The target is the ribonuclease VapC from Pseudomonadota.

Target sequence: MSAYIDTSALAKCYIREPRSLDVLDWVDAQDEVATSPLTLVEFRCVLARRRRAQQIDLQLERVALAEFDRDVQATAWRIQQDASSLFVEARQLIDLIPELPLRALDALHLAYARHYGAVSFATADKHQADAARALGIPVFTFY

Starting nanobody, numbered sequentially along the chain: DVQLVESGGGLVQPGGSLRLSCAASESLIFIRKVAWYRQGPGEQRELVAVISRKGSTNYADSVKGRFTISRDNAKNMVYLLMSNLRPEDTAVYYCNRNGLDPWGQGTQVTVSS

Structure prediction before any mutation:
């Protein structure tokens, strides 16, 4: 059984920020860590946004992206496969937790985690953590 | 960015031993994998040994049983202990983070009588 990590927490493995060591320790403690194909795109966006905000320079952006790509190629992250039902499942999650502001990409991460039976959900986003808790998934937070 | 600096190379006789050191400019606990590579004359750089944050190791077949990679997080050091050295182990040895640019200057190991 895999633990699930969203992009907000995964980014801390490649960019040294507050809680980065905690995320790295958490990843090391898991038998297998999964994420979704969304992370491939979102992580690229995270790096670009951090560079534009001058939180990282061009050299670090390039190195972090290359390291992430190599980790994916070596299956250090299990990239969950698409299933035809995942978009519908994500939409239905909004019905299950209607009091929470669940955005589209937040819902998709949860749909991947739930669909593949993730044993826990790791995030550095407070709203994502609230949503995962509401669905009864054990949550590790890194905000 | 983390810099990795190699040292400990030298001239050694066949059958001898040598320990290479890799000093990290920042704490190793943030580095997921560190590896030793080597490049012989006219050859491409080849992976020799890898060590993870957890201490899991993997070795090229050509060095299994003779070389040992280790890490000391308290000292920010990664080591390569080379035993039963052969002339074909002659190379420049590099310590690197997961095969990524940039590379250090390396440390020369020469196995010769």
């Amino acid at each position: 059984m895999s633990a699930y990590i969203d992009t907000s927490a995964l980014a801390k493995c490649y960019i040294r920020e507050p809680r980065s060591l905690d995320v790295l320790d958490w990843v090391d403690a898991q038998d297998e860590v999964a994420t979704s194909p969304l992370t491939l795109v979102e992580f690229r966006c995270v790096l670009a946004r951090r560079r534009r905000a001058q939180q990282i320079d061009l050299q670090l952006e390039r190195v972090a992206l290359a390291e992430f790509d190599r980790d994916v190629q070596a299956t250090a992250w299990r990239i969950q496969q698409d299933a035809s039902s995942l978009f519908v499942e994500a939409r239905q999650l909004i019905d299950l937790i209607p009091e929470l502001p669940l955005r589209a990409l937040d819902a998709l991460h949860l749909a991947y985690a739930r669909h593949y039976g993730a044993v826990s959900f790791a995030t550095a986003d407070k709203h994502q953590a609230d949503a995962a808790r509401a669905l009864g998934i054990p949550v590790f937070t890194f905000y | 960015d983390v810099q990795l600096v190699e040292s400990g190379g030298g001239l050694v006789q066949p059958g001898g031993s040598l320990r290479l050191s890799c000093a990290a400019s920042e704490s190793l606990i943030f580095i997921r994998k560190v590896a030793w590579y080597r490049q012989g004359p006219g050859e491409q750089r080849e992976l020799v040994a890898v060590i993870s944050r957890k201490g899991s190791t993997n070795y090229a077949d050509s060095v299994k049983g003779r070389f040992t990679i280790s890490r000391d997080n308290a000292k920010n050091m990664v080591y390569l202990l080379m035993s039963n050295l052969r002339p074909e182990d002659t190379a420049v040895y590099y310590c690197n983070r997961n095969g990524l640019d940039p590379w250090g200057q390396g440390t020369q190991v020469t196995v010769s009588s």

All structures here are computed, and every verdict on binding comes from a prediction rather than a measurement.

How does the starting nanobody respond to F30→Y + K33→Y, both in CDR1?

Result: The mutant ranks better and becomes the working design. Y30 lies against target R16 and L21, as F30 did. K33 had no stable partner, whereas Y33 grazes target D71 and A76. The binder's G99 loses its backbone hydrogen bond to target R70. These modest changes do not clearly explain the gain.

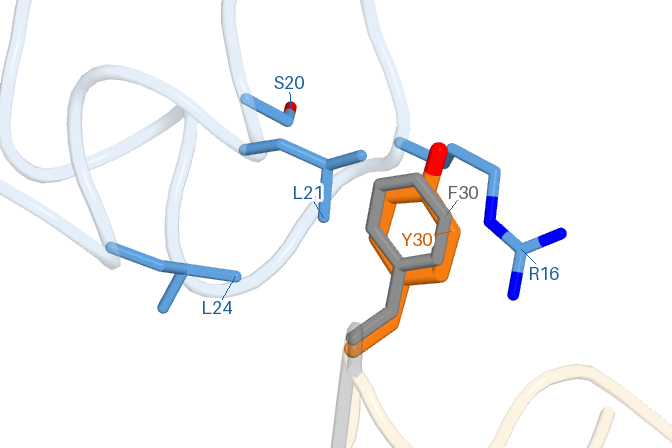
F30→Y beside target R16, S20, L21 and L24, with the old side chain gray, the new one orange and target residues blue. Here and below, any dashes link polar atoms that lie close in one sampled model; a bond that most other predictions lack is treated as absent in the text.

What comes of Y30→M + G99→V, in CDR1 and CDR3?

Result: The pair is predicted to be severely damaging. Y30 had rested on target R16 and L21, with G99 just brushing target R70, but the mutant cannot be placed reliably. Losing the ring or crowding the glycine position could be responsible.

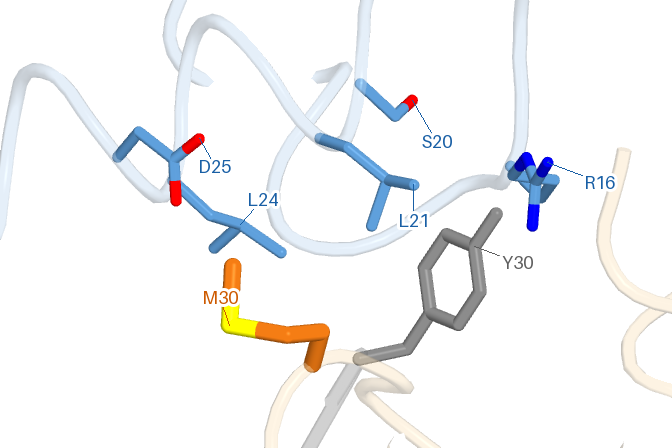
Y30→M near target R16, S20, L21, L24 and D25.

How does R32→S in CDR1 + L100→Y in CDR3 fare?

Result: It is predicted to be tolerated, ranking about level, and the working design stays. R32 had a salt bridge to target D71, a hydrogen bond to Y14 and contact with L24. S32 instead meets target E67 and hydrogen-bonds to it through the backbone. Y100 reaches target V63 as well as A66, and Y33 settles against target E67 and R70 while bonding to D71. These additions may offset the losses, which include R53's salt bridge to target D25 and N98's backbone bond to target R70.

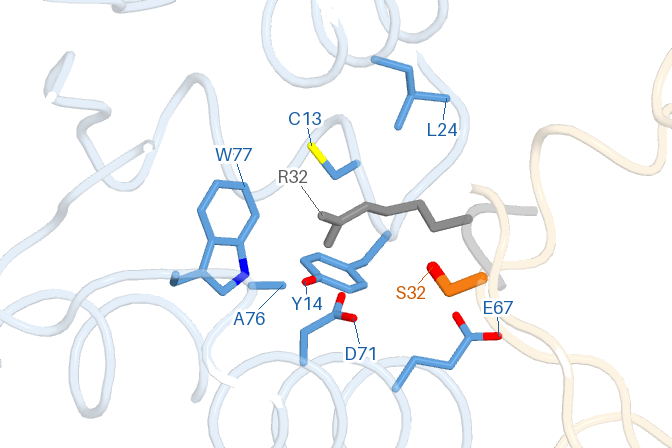
R32→S among target C13, Y14, L24, E67, D71, A76 and W77.

What does Y30→D do on its own?

Result: The mutant ranks far worse. Tyrosine's packing on target R16 and L21 gives way to a complex with no dependable arrangement. Although an acid might pair with arginine, this site probably needs a larger, less polar surface.

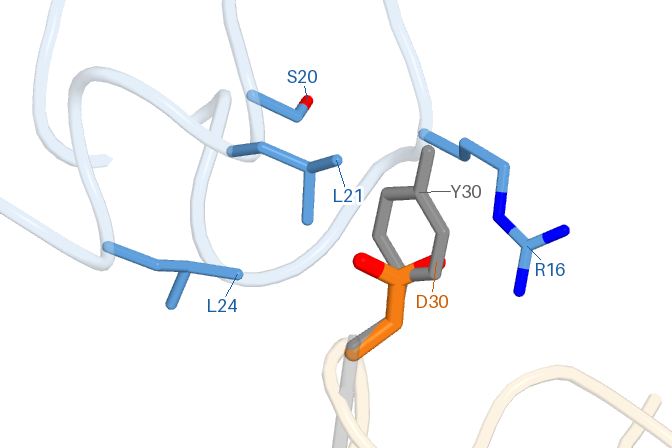
Y30→D laid onto the earlier pose, with target R16, S20, L21 and L24.

What is the effect of L100→W in CDR3?

Result: Binding is predicted to weaken. Leucine touches target A66, while tryptophan covers both V63 and A66, and the binder's N98 gains a hydrogen bond to target E67. The contacts do not account for the loss.

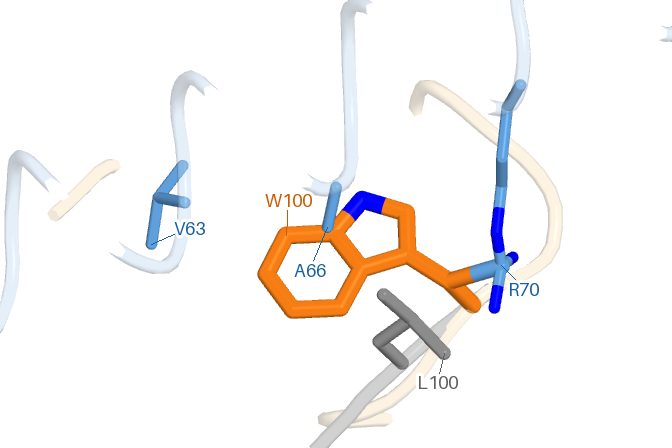
L100→W beside target V63, A66 and R70.

Where does R32→Y + N98→T, in CDR1 and CDR3, rank?

Result: It ranks far below the working design. R32 had engaged target Y14, L24 and D71, and N98 had a backbone hydrogen bond to target R70. No trustworthy model of the new complex emerges, and the loss cannot be assigned to either mutation.

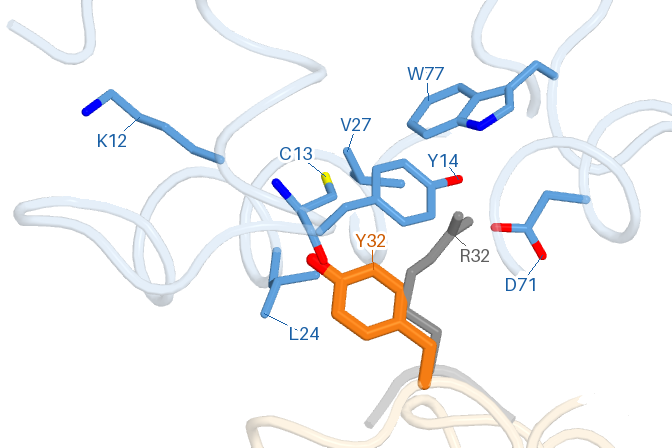
R32→Y laid onto the earlier pose, with target K12, C13, Y14, L24, V27, D71 and W77.

What happens with R32→W + L100→S?

Result: This is a predicted loss. The nanobody docks differently, with W32 spread across target C13 through R16, S20, L21 and L24, and bonded to the backbone of K12 and C13. The salt bridge to target D71 is gone, and S100 finds nothing to replace leucine's contact with target A66. Broad contact at one residue need not improve the whole interface.

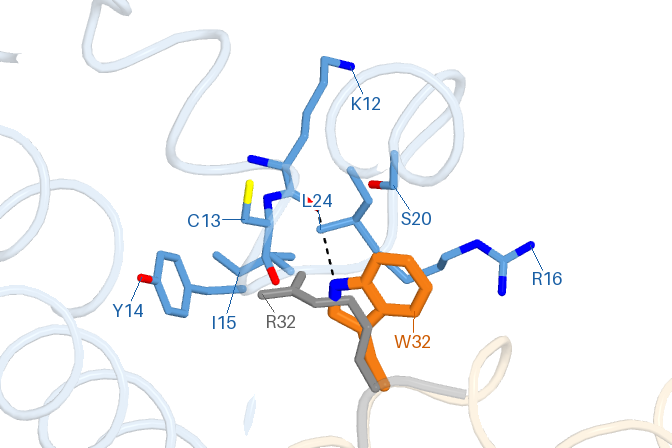
R32→W with the old binder laid onto the new pose, showing target K12, C13, Y14, I15, R16, S20 and L24.

How does L100→Q compare with the working design?

Result: The mutant is predicted to bind more weakly. Leucine sits against target A66, whereas glutamine only skims R62 and A66. A polar amide probably suits this small nonpolar patch less well.

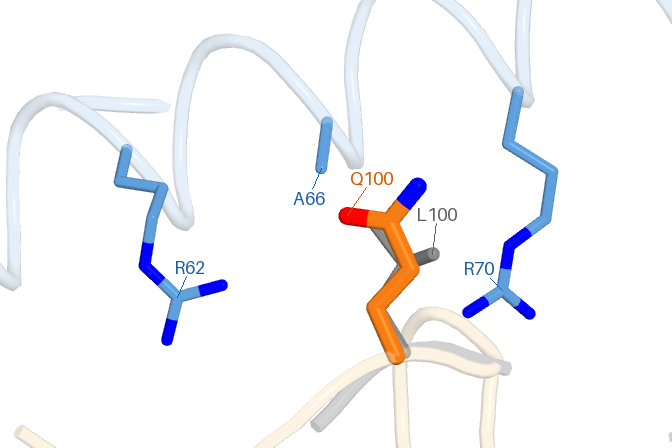
L100→Q near target R62, A66 and R70.

What follows from R32→M + N98→F?

Result: The combination ranks worse. The binding orientation changes, putting M32 against target C13 through R16, and F98 against target Q59, L60 and V63. This packing apparently fails to repay the lost polar links, including R32's to target D71 and N98's to target R70.

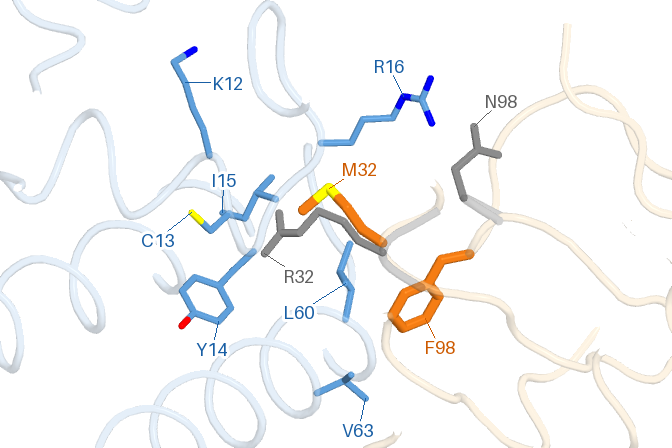
R32→M + N98→F with the old binder laid onto the new pose, showing target K12, C13, Y14, I15, R16, L60 and V63.

How does I29→A in CDR1 + L100→I in CDR3 turn out?

Result: The pair is predicted to be advantageous and becomes the working design. I29 had leaned on target L21, while the smaller A29 only brushes L21 and L24. I100 keeps leucine's contact with target A66 and adds E67. Isoleucine may fit the helix better, or alanine may give CDR1 room, but neither mutation is tested alone.

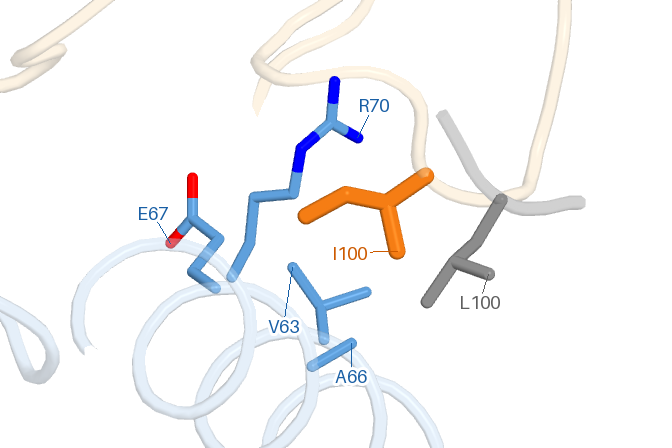
L100→I beside target V63, A66, E67 and R70.

What does N98→E in CDR3 change?

Result: It brings a large predicted gain and is carried forward. N98 touched target R70 and bonded to it through the backbone. E98 forms a salt bridge with R70 and lies against target A66 and E67. That charge pairing plausibly outweighs the repulsion from E67.

Other contacts shift too. The binder's R32 and Y33 now rest on target E67, R32 trades its hydrogen bond to target Y14 for packing, and I100 leaves target A66 and E67 for R62 and V63.

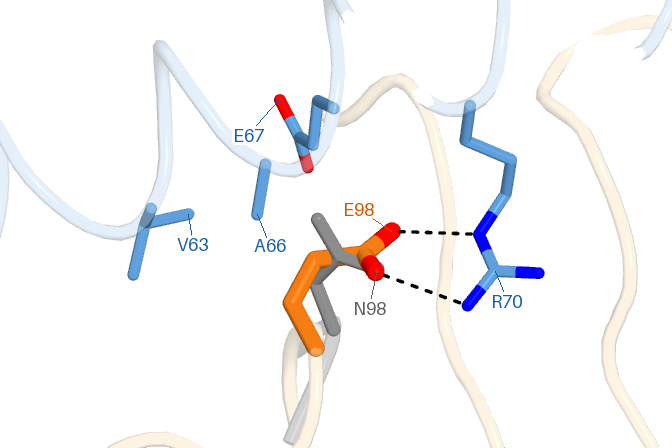
N98→E with the old binder laid onto the new pose, showing target V63, A66, E67 and R70.

What is the outcome of Y30→W + Y33→K, both in CDR1?

Result: The mutant is predicted to bind much more weakly. W30 retains tyrosine's contacts with target R16, S20 and L21. K33, however, has no lasting partner, whereas Y33 lay against target E67, R70 and D71 and hydrogen-bonded to D71. Framework-adjacent V50 of CDR2 also leaves target R70. Position 33 is the likelier cause, though it is not isolated.

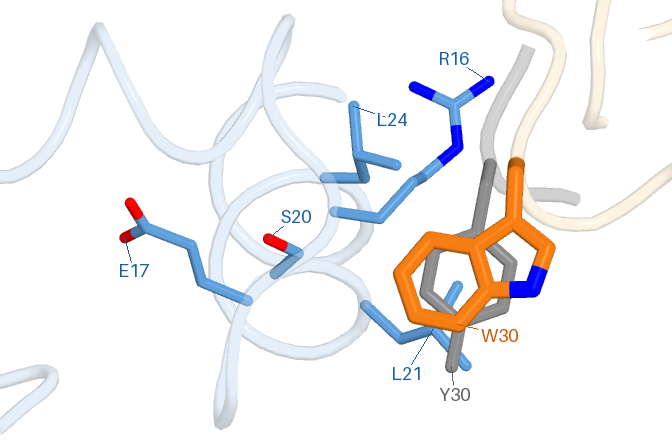
Y30→W beside target R16, E17, S20, L21 and L24.

How is binding affected by R32→N + R97→F, in CDR1 and CDR3?

Result: The predicted damage is severe. R32 had formed a salt bridge with target D71, and R97 with target E67, and without them the modelled placement is unreliable. Removing both positive charges probably leaves this acidic stretch of helix poorly matched.

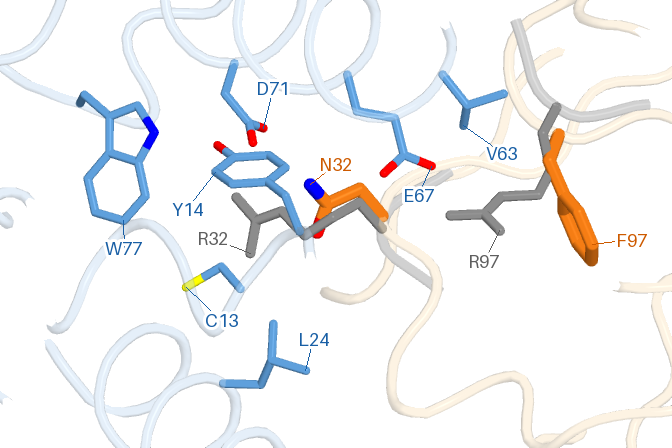
R32→N + R97→F laid onto the earlier pose, with target C13, Y14, L24, V63, E67, D71 and W77.

What about Y33→S in CDR1 + K54→G in CDR2?

Result: This mutant ranks far worse. S33 keeps none of tyrosine's hold on target E67, R70 and D71, and G54 scarcely reaches target D28, where lysine had rested. The binder's P102 also leaves target Q59. A second large loss involving Y33 suggests that its ring matters, although K54 may contribute.

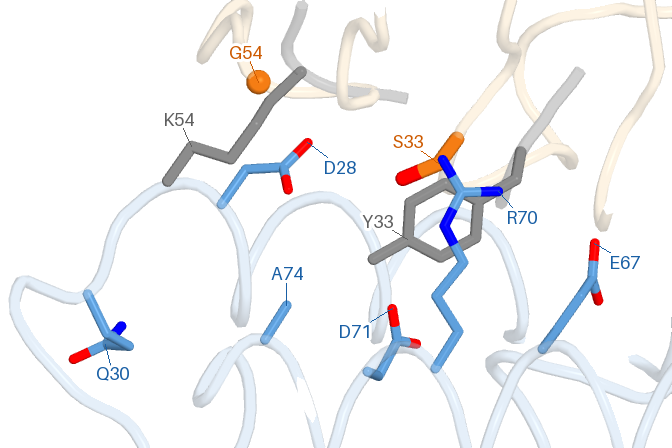
Y33→S + K54→G with target D28, Q30, E67, R70, D71 and A74.

How does R32→H in CDR1 + R53→G in CDR2 perform?

Result: A large loss is predicted. H32 remains against target C13, Y14 and E67, with hydrogen bonds to D71 and the C13 backbone, but lacks arginine's salt bridge. G53 gives up R53's salt bridges to target D25 and D28, along with its packing and backbone bond at L24. K54 also loses target D28. The detachment of CDR2 from this acidic patch may explain much of the decline.

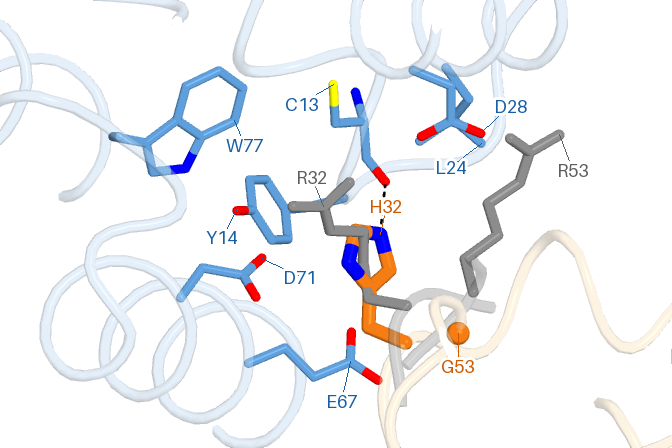
R32→H + R53→G with target C13, Y14, L24, D28, E67, D71 and W77.

What does Y30→Q in CDR1 + P102→Y in CDR3 do?

Result: It ranks worse, so the working design stays. Q30 hydrogen-bonds to target R16 and still touches L21, but loses S20. Y102 meets target Q59 as proline did, and the binder's D101 gains a salt bridge to target R62. The new polar links may not compensate for losing tyrosine's ring or proline's rigidity.

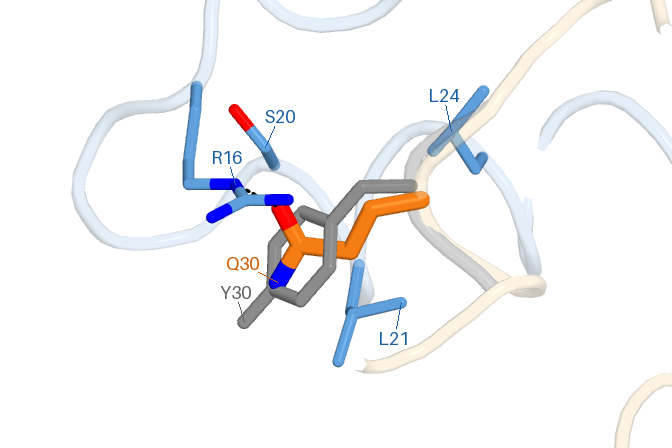
Y30→Q beside target R16, S20, L21 and L24.

The best design carries I29→A + F30→Y + K33→Y + N98→E + L100→I. It ranks far better than the start, and its interface is predicted with confidence.

Final sequence: DVQLVESGGGLVQPGGSLRLSCAASESLAYIRYVAWYRQGPGEQRELVAVISRKGSTNYADSVKGRFTISRDNAKNMVYLLMSNLRPEDTAVYYCNREGIDPWGQGTQVTVSS

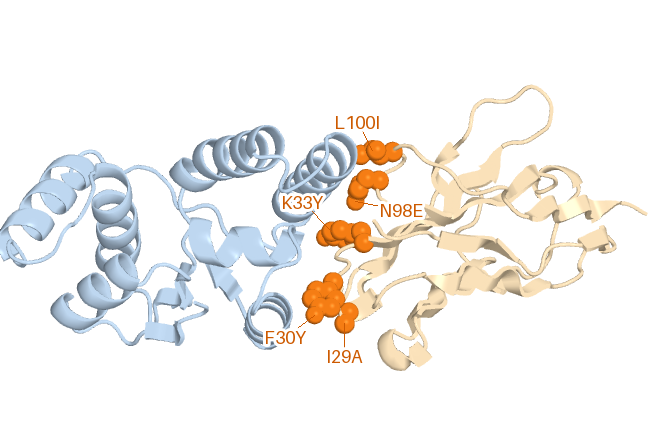
The final complex, with the target pale blue, the binder pale orange and side chains that differ from the start as orange spheres.

The predictions favor a binder that matches the charges along the target's E67–D71 helix. Glutamate at binder position 98, facing target R70, is the one gain traced to a single mutation. Around it, R97 pairs with target E67, R32 pairs with target D71, and Y33 supplies both a ring and a hydrogen bond. On the neighboring helix, R53 complements target D25 and D28, with K54 alongside. The evidence for these supporting residues comes from paired mutations, and serine at 32 is tolerated in one combination.

The models also favor an aromatic side chain such as tyrosine at binder position 30, over target R16, S20 and L21, and a medium-sized aliphatic one at 100, while alanine suffices at 29. They argue against aspartate at 30, tryptophan or glutamine at 100, and combinations that remove Y33 or strip positive charge from the residues facing the target's acidic patches.